# Nanobody design against a DUF3630 family protein

The target is a DUF3630 family protein from Pseudomonadota.

Target sequence: MAKTYLFLKPSELPLSASDLSAESVSPIGAEEVATCLKQALPSLAWSSPTEASGETENGWVEFSQPGEGSTRSLALRCSLRSDYSSLVQSLCDRFGWVAFDQTPMMFQPHRIPTAV

Starting nanobody, numbered sequentially like the target: QVQLVESGGGLVQPGGSLRLSCAASGSPISNYNIGWYRQAPGKQRELVAHITTDGSTNYADSVKGRFTISRDNAKNTVYLQMNSLKPEDTAVYYCNEDFYLDIKGKPFVFPLSSSWGQGTQVTVSS

Predicted structure:
């Protein structure tokens, strides 16, 4: 019922999907994510240090970070009824993140999303 | 929103077996990819086993051949069968909803929920 995107912080850009590994991504901490999301999406409501949700131009979004200590990802859950690819791309462009959906398509800063 | 509760841990001797349960409520477990993770004292949480909604499985190298993940959607539960247990399997075990990528046959698994349960303690000791 919902679509999920996973954001990662690559150690170097551009990231080849075949190079995805523990060494090719950096930790992305909750304080860093909160700073970034508050800049890009200031209307989000934060229910905890690691969970935020709200309405965007693309529709409803829910962001979360799993885990403690070695957080390496940010999840976005959103409605199947809307196209969130422009929001995902803009976050990648702005913050230097890569993102995947579950098909998978890969998003990178300043690159057209590609099937991987 | 799914809630997951771990159970089935205990104290066993080396070579023994346990079956852990990850019971879901609030949503059908059939909608979720599920991973089992473990955390030993002073170590980071690590993926142990993963099962997709269509039944594909992946295992950490350290447990291959000894552990089996399975799902029973009718009981709304995912299981981890642990055989030939070793002292290094001692940890608190957690389950979580996963994000799963298959990039040209190479699997990648990331936990999705920031809300980890209490876990279930497994202790393997003589």
């Amino acid at each position: 019922m919902a679509k999920t995107y996973l954001f990662l912080k690559p150690s170097e850009l551009p990231l080849s999907a075949s190079d995805l590994s523990a060494e090719s991504v950096s930790p992305i901490g909750a304080e860093e994510v909160a700073t970034c999301l508050k800049q890009a999406l200031p209307s989000l409501a934060w229910s905890s240090p690691t969970e935020a949700s709200g309405e965007t131009e693309n529709g409803w979004v829910e962001f979360s970070q799993p885990g403690e200590g070695s957080t390496r990802s940010l999840a976005l859950r959103c409605s199947l009824r809307s196209d969130y690819s422009s929001l995902v791309q803009s976050l990648c462009d702005r913050f230097g993140w890569v993102a995947f959906d579950q098909t998978p398509m890969m998003f990178q800063p300043h690159r057209i999303p590609t099937a991987v | 929103q799914v809630q997951l509760v771990e159970s089935g841990g205990g104290l066993v001797q080396p070579g023994g077996s346990l079956r852990l349960s990850c019971a879901a409520s609030g949503s059908p477990i059939s909608n979720y990819n599920i991973g089992w993770y473990r955390q030993a004292p002073g170590k980071q949480r690590e993926l142990v086993a993963h099962i997709t909604t269509d039944g594909s499985t992946n295992y950490a190298d350290s447990v291959k051949g000894r552990f089996t993940i399975s799902r029973d959607n009718a009981k709304n539960t995912v299981y981890l069968q642990m055989n030939s247990l070793k002292p290094e399997d001692t940890a608190v075990y957690y389950c979580n909803e996963d994000f799963y990528l298959d990039i040209k046959g190479k699997p990648f698994v990331f936990p999705l929920s920031s809300s980890w349960g209490q876990g279930t303690q497994v202790t393997v000791s003589s």

Every structure and binding outcome described here is a computed prediction rather than a measurement.

## Trial 1

With Leu101→Val and Phe110→Ile in the nanobody's CDR3 loop, predicted binding is weaker than for the starting design. Val101 keeps target Pro104 but loses target Phe100, while Ile110 keeps target Leu6 but loses Leu8. Binder Phe108 picks up that leucine, yet the smaller side chains probably cover this hydrophobic surface less well.

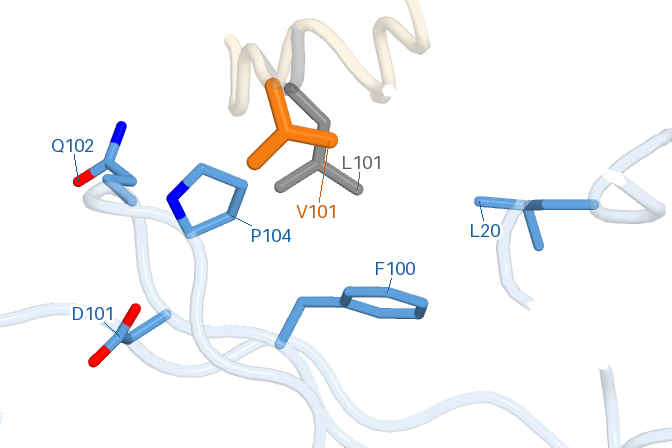
Leu101→Val near target Phe100 and Pro104, with the old side chain gray, the new one orange and target residues blue. Here and below, any dashes link polar atoms that lie close in one sampled model; the discussion ignores those that don't recur across predictions.

## Trial 2

Tyr100→Phe and Ile103→Met, both in CDR3, make predicted affinity fall sharply. Binder Tyr100 only grazes target Gln102, whereas Ile103 rests against target Ala17 and Val116. The variant has no reliable modelled placement, so new contacts cannot explain the loss.

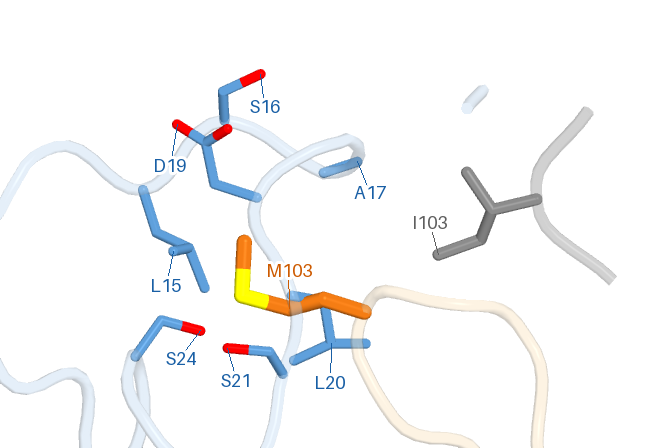
Ile103→Met, overlaid on the earlier design's pose, near target Ala17, Asp19 and Leu20.

## Trial 3

The CDR3 combination Phe99→Ile, Phe110→Tyr and Pro111→Tyr is predicted to bind much more weakly. Binder Phe99 spans target Thr4, Tyr5, Leu6, Phe100, Asp101 and Gln102, but isoleucine retains only Leu6 and Gln102. Tyr110 preserves its predecessor's contacts, while Tyr111 largely gives up proline's contact with target Pro66. Losing the broad ring at 99 is a plausible cause, though not an isolated one.

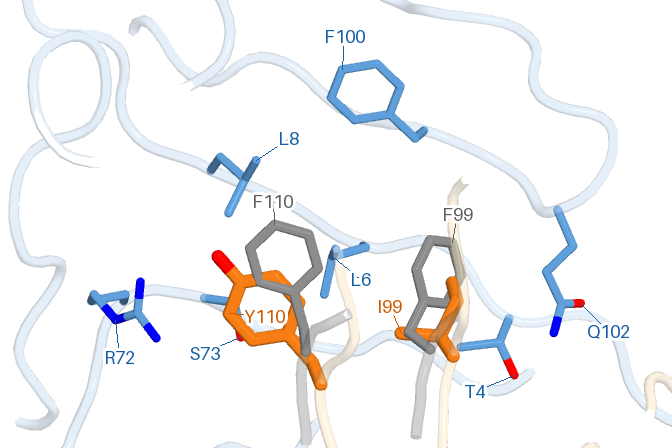
Phe99→Ile and Phe110→Tyr with target Thr4, Leu6, Leu8, Phe100 and Gln102.

## Trial 4

After Ile103→Leu and Ser115→Val in CDR3, predicted affinity falls. Leu103 stays against target Ala17 but trades Val116 for Leu20, and binder position 115 hardly reaches target Glu51 in either form. Isoleucine's branching may suit the site better.

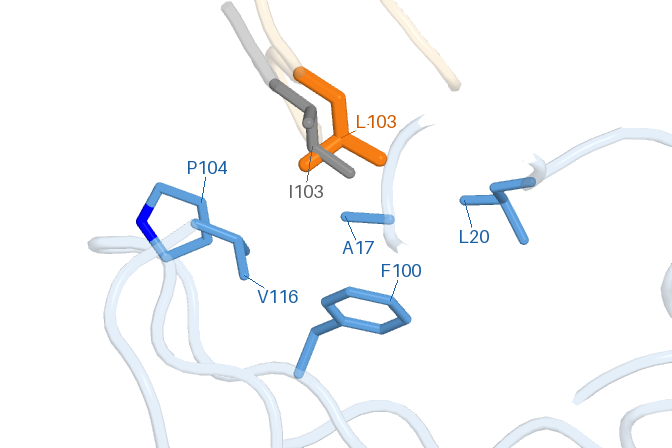
Ile103→Leu among target Ala17, Leu20 and Val116.

## Trial 5

With Leu112→Ile and Ser113→Trp in CDR3, predicted binding is stronger, and both mutations carry forward in the running best. Ile112 keeps the contact with target Thr4 and adds a backbone hydrogen bond to target Ser64. Where serine only brushed target Pro66 and Gly67, Trp113 lies against target Ser64 and Arg77; an indole ring is well suited to an arginine neighbor.

Binder Ser114 also gains backbone hydrogen bonds to target Glu51 and Ser64, and Ser115 gains one to Glu51. Together, the mutations appear to seat this whole stretch more closely.

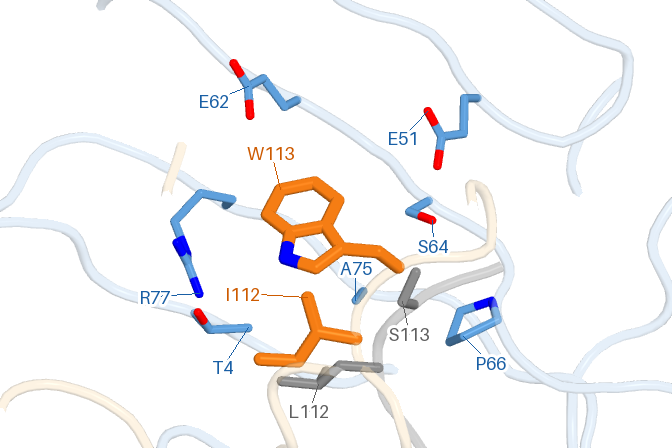
Leu112→Ile and Ser113→Trp with target Thr4, Ser64 and Arg77.

## Trial 6

Predicted binding is far weaker with Tyr100→Lys, Leu101→Val and Ile103→Phe in CDR3. In the running best, the Tyr100 backbone bonds to target Gln102, Leu101 meets target Phe100 and Pro104, and Ile103 meets target Ala17, Leu20 and Val116. Reshaping two hydrophobic contacts while adding a charge may be too disruptive, but no dependable pose emerges to show this.

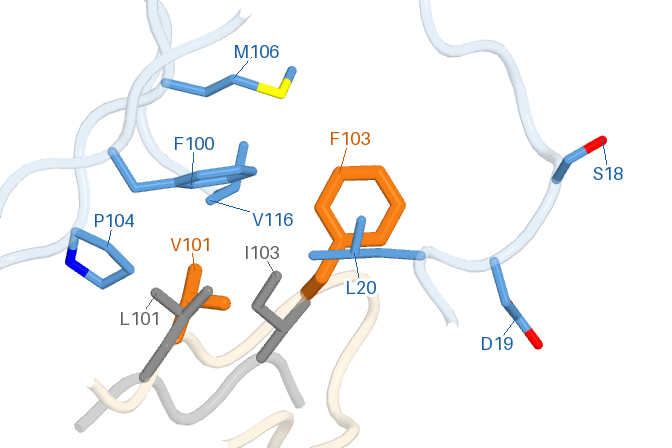
Ile103→Phe and Leu101→Val near target Leu20, Phe100, Pro104 and Val116.

## Trial 7

Phe99→Arg and Tyr100→Glu in CDR3 cause a large fall in predicted affinity. The variant cannot be placed with confidence. Charged side chains are probably poor substitutes for these rings, particularly binder Phe99, which covers the partly hydrophobic patch around target Leu6 and Phe100.

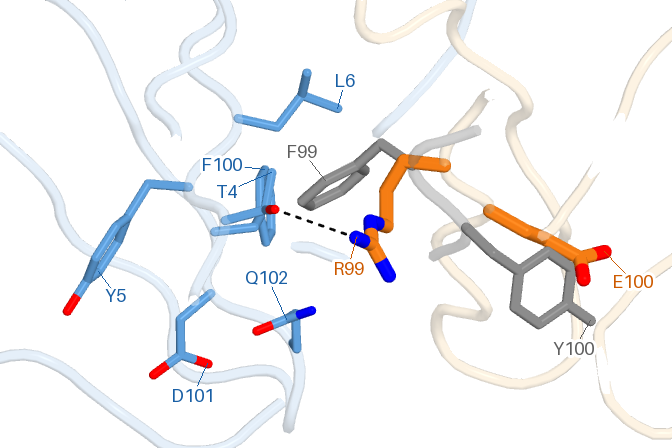
Phe99→Arg and Tyr100→Glu near target Leu6, Phe100 and Gln102.

## Trial 8

A variant with Tyr32→Val in CDR1 and Glu97→Gln and Ser115→Gly in CDR3 is predicted to bind more weakly. Neutral Gln97 loses the salt bridge to target Arg77, and Val32 loses a marginal contact with the same residue. Gly115 gives up serine's hydrogen bonds to target Glu51, and the backbone bond from binder Ser114 to Glu51 also disappears. Either set of polar losses could be responsible.

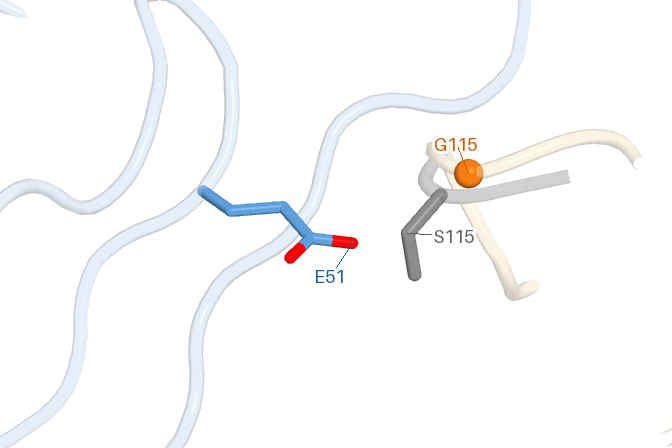
Ser115→Gly beside target Glu51.

## Trial 9

With Ile112→Leu and Trp113→Asn in CDR3, predicted affinity falls. Leu112 still touches target Thr4 but loses the backbone bond to target Ser64. Asn113 replaces the ring's packing with a hydrogen bond to target Arg77, while binder Ser114 loses bonds to target Thr50, Glu51 and Ser64. The new bond apparently cannot compensate for the loosened segment.

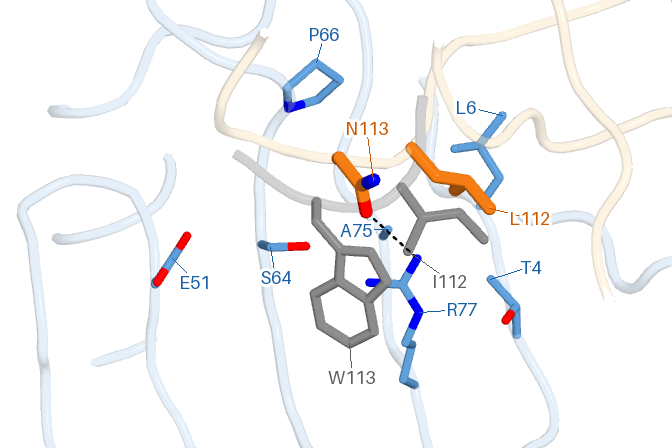
Ile112→Leu and Trp113→Asn with target Thr4, Ser64 and Arg77.

## Trial 10

Tyr100→Phe and Ser115→His in CDR3 leave predicted binding about the same, and neither is kept. The binder's Phe100 retains the backbone bond to target Gln102, which needs no side-chain hydroxyl. His115 preserves the hydrogen bonds to target Glu51 and adds packing against it. This tolerance points toward Met103 as the problem in trial 2, although the background differs.

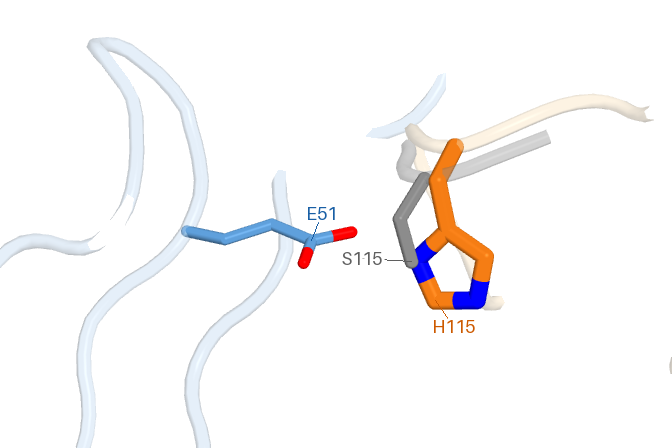
Ser115→His beside target Glu51.

## Trial 11

The CDR3 mutations Phe99→Gly, Tyr100→Ser and Trp113→Met make predicted binding much weaker. No trustworthy pose is obtained. Three rings vanish at once, including those covering the target's Leu6–Phe100 patch and Arg77, so lost packing is a likely explanation.

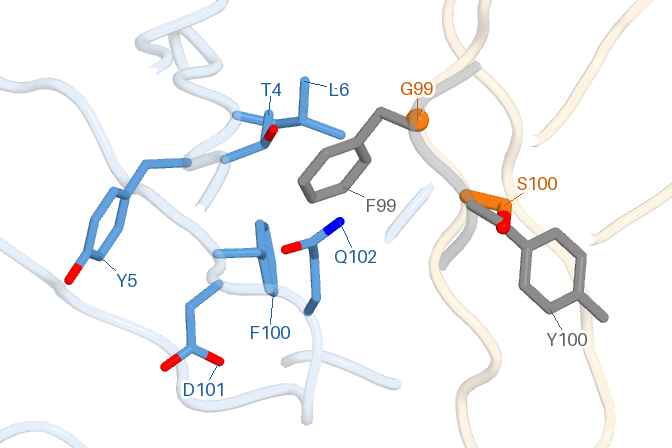
Phe99→Gly and Tyr100→Ser near target Leu6, Phe100 and Gln102.

## Trial 12

Predicted affinity rises with Ser56→Arg in CDR2 and Ser114→Gly in CDR3, and both join the running best. Binder position 56 has no stable target contact before or after. Gly114 gives up serine's side-chain bonds to target Thr50 and Glu51, keeps the backbone bonds to Glu51 and Ser64, and forms a backbone-to-backbone bond with target Gln65.

In the framework, Gln44 gains a hydrogen bond to target Ser70, and Trp116 rests against target Pro66 and bonds to its backbone. Binder Ile112 loses target Thr4. Glycine may let the main chain approach more closely, though a contribution from Arg56 cannot be excluded.

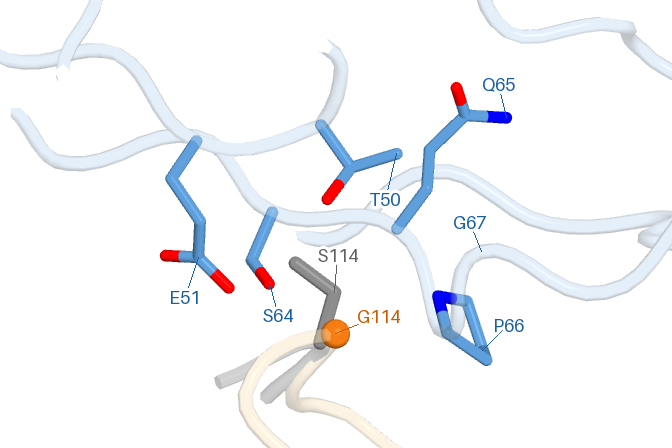
Ser114→Gly with target Thr50, Glu51, Ser64 and Gln65.

## Trial 13

With Tyr100→Trp, Phe110→Arg and Ser115→Val in CDR3, the nanobody is predicted to bind far more weakly. Trp100 and Val115 make backbone bonds to target Gln102 and Glu51, respectively. Arg110 keeps target Leu6 but exchanges Leu8 and Ser73 for Thr71, bringing charge to a hydrophobic patch. Despite gains near target Leu20 and Ser21, the hydrogen bonds to target Gln65, Pro66 and Ser70 disappear, suggesting a wider disturbance.

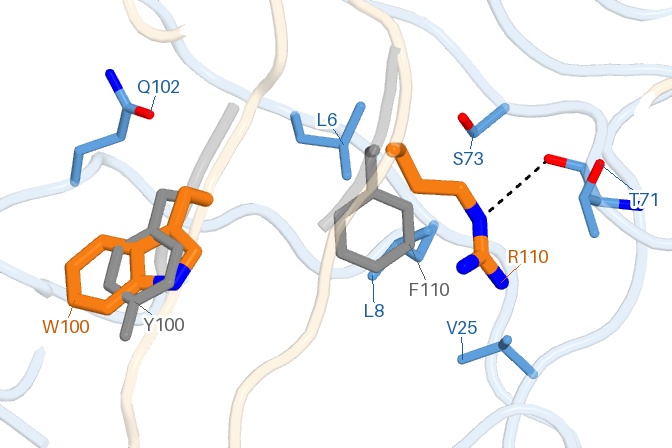
Phe110→Arg and Tyr100→Trp with target Leu6, Leu8, Thr71 and Gln102.

## Trial 14

Asn58→Ile in CDR2, with Lys106→Arg and Phe110→Tyr in CDR3, gives stronger predicted binding, and all three enter the running best. Lysine scarcely reached target Leu20, whereas Arg106 hydrogen-bonds to the backbone of target Ser18 and Leu20, a role that suits its multiple donors. Tyr110 keeps the ring against target Leu6, Leu8 and Ser73, and binder position 58 stays out of steady contact. Arginine offers the clearest explanation, but is not tested alone.

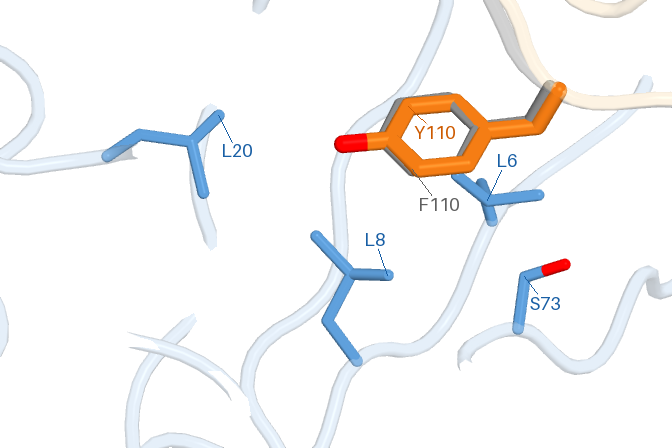
Phe110→Tyr with target Leu6, Leu8, Leu20 and Ser73.

## Trial 15

Predicted binding is weaker after Tyr100→Ile, Leu101→Ile and Ile103→Leu in CDR3. Ile100 loses the backbone bond to target Gln102. Ile101 trades target Pro104 for Leu20, and Leu103 trades target Phe100 for Leu20. The last two swaps preserve size and hydrophobicity, so shape may matter here.

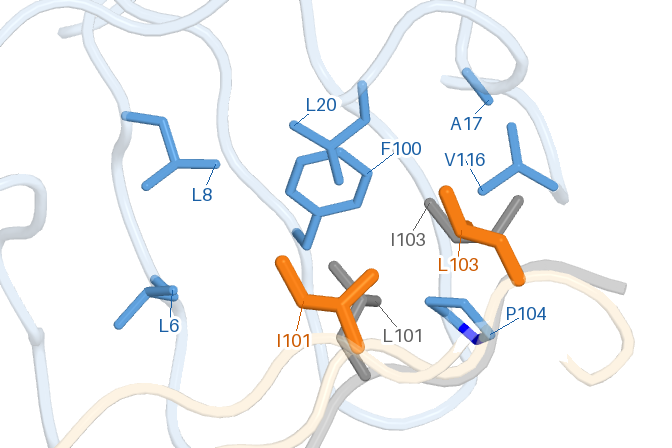
Ile103→Leu and Leu101→Ile among target Ala17, Leu20, Phe100, Pro104 and Val116.

## Trial 16

With Lys104→His and Phe108→Ile in CDR3, predicted affinity falls steeply. Binder position 104 remains peripheral, near target Val116. Ile108 still meets target Leu20, while binder Ile103 loses target Phe100. These modest changes do not account for the size of the drop.

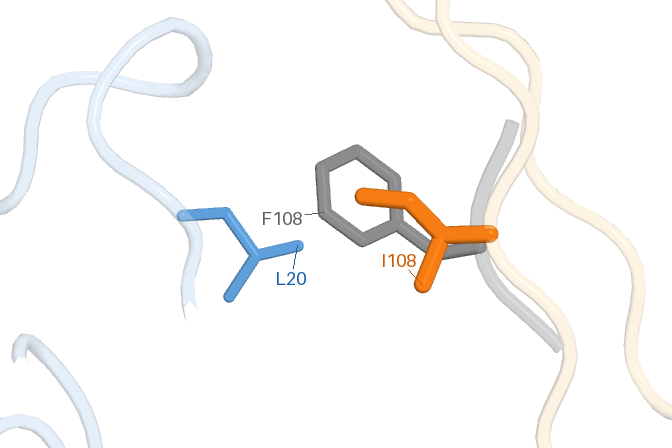
Phe108→Ile beside target Leu20.

## What the predictions favor

The overall best is the design from trial 14, which has a confidently modelled interface and is predicted to bind much more tightly than the start. It carries Ser56→Arg, Asn58→Ile, Lys106→Arg, Phe110→Tyr, Leu112→Ile, Ser113→Trp and Ser114→Gly.

Final sequence: QVQLVESGGGLVQPGGSLRLSCAASGSPISNYNIGWYRQAPGKQRELVAHITTDGRTIYADSVKGRFTISRDNAKNTVYLQMNSLKPEDTAVYYCNEDFYLDIKGRPFVYPIWGSWGQGTQVTVSS

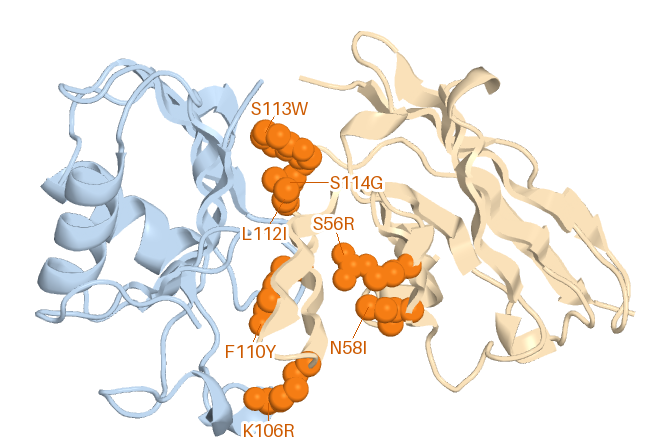
The final complex, with the target pale blue, the binder pale orange and side chains that differ from the start as orange spheres.

CDR3 carries most of the interface, and because mutations come in groups, individual preferences are inferences. The predictions favor broad hydrophobic coverage: binder Phe99 over target Leu6 and Phe100, Leu101 against target Phe100 and Pro104, Ile103 between target Ala17 and Val116, Phe108 at target Leu20, and an aromatic residue at 110 over target Leu6 and Leu8.

Around this surface, they favor binder Glu97 and Trp113 at target Arg77, Arg106 at the backbone of target Ser18 and Leu20, and framework Arg45 paired with target Glu68. Binder Ile112, Gly114 and Ser115 supply backbone bonds to target Ser64, Gln65 and Glu51, flanked by Pro111 and Trp116 against target Pro66. Binder position 100 tolerates tyrosine or phenylalanine, and 115 serine or histidine.

The predictions argue against replacing the rings at binder positions 99, 108, 110 and 113 with smaller or charged groups, neutralizing Glu97, or reshaping Leu101 and Ile103, even with similar hydrophobic residues.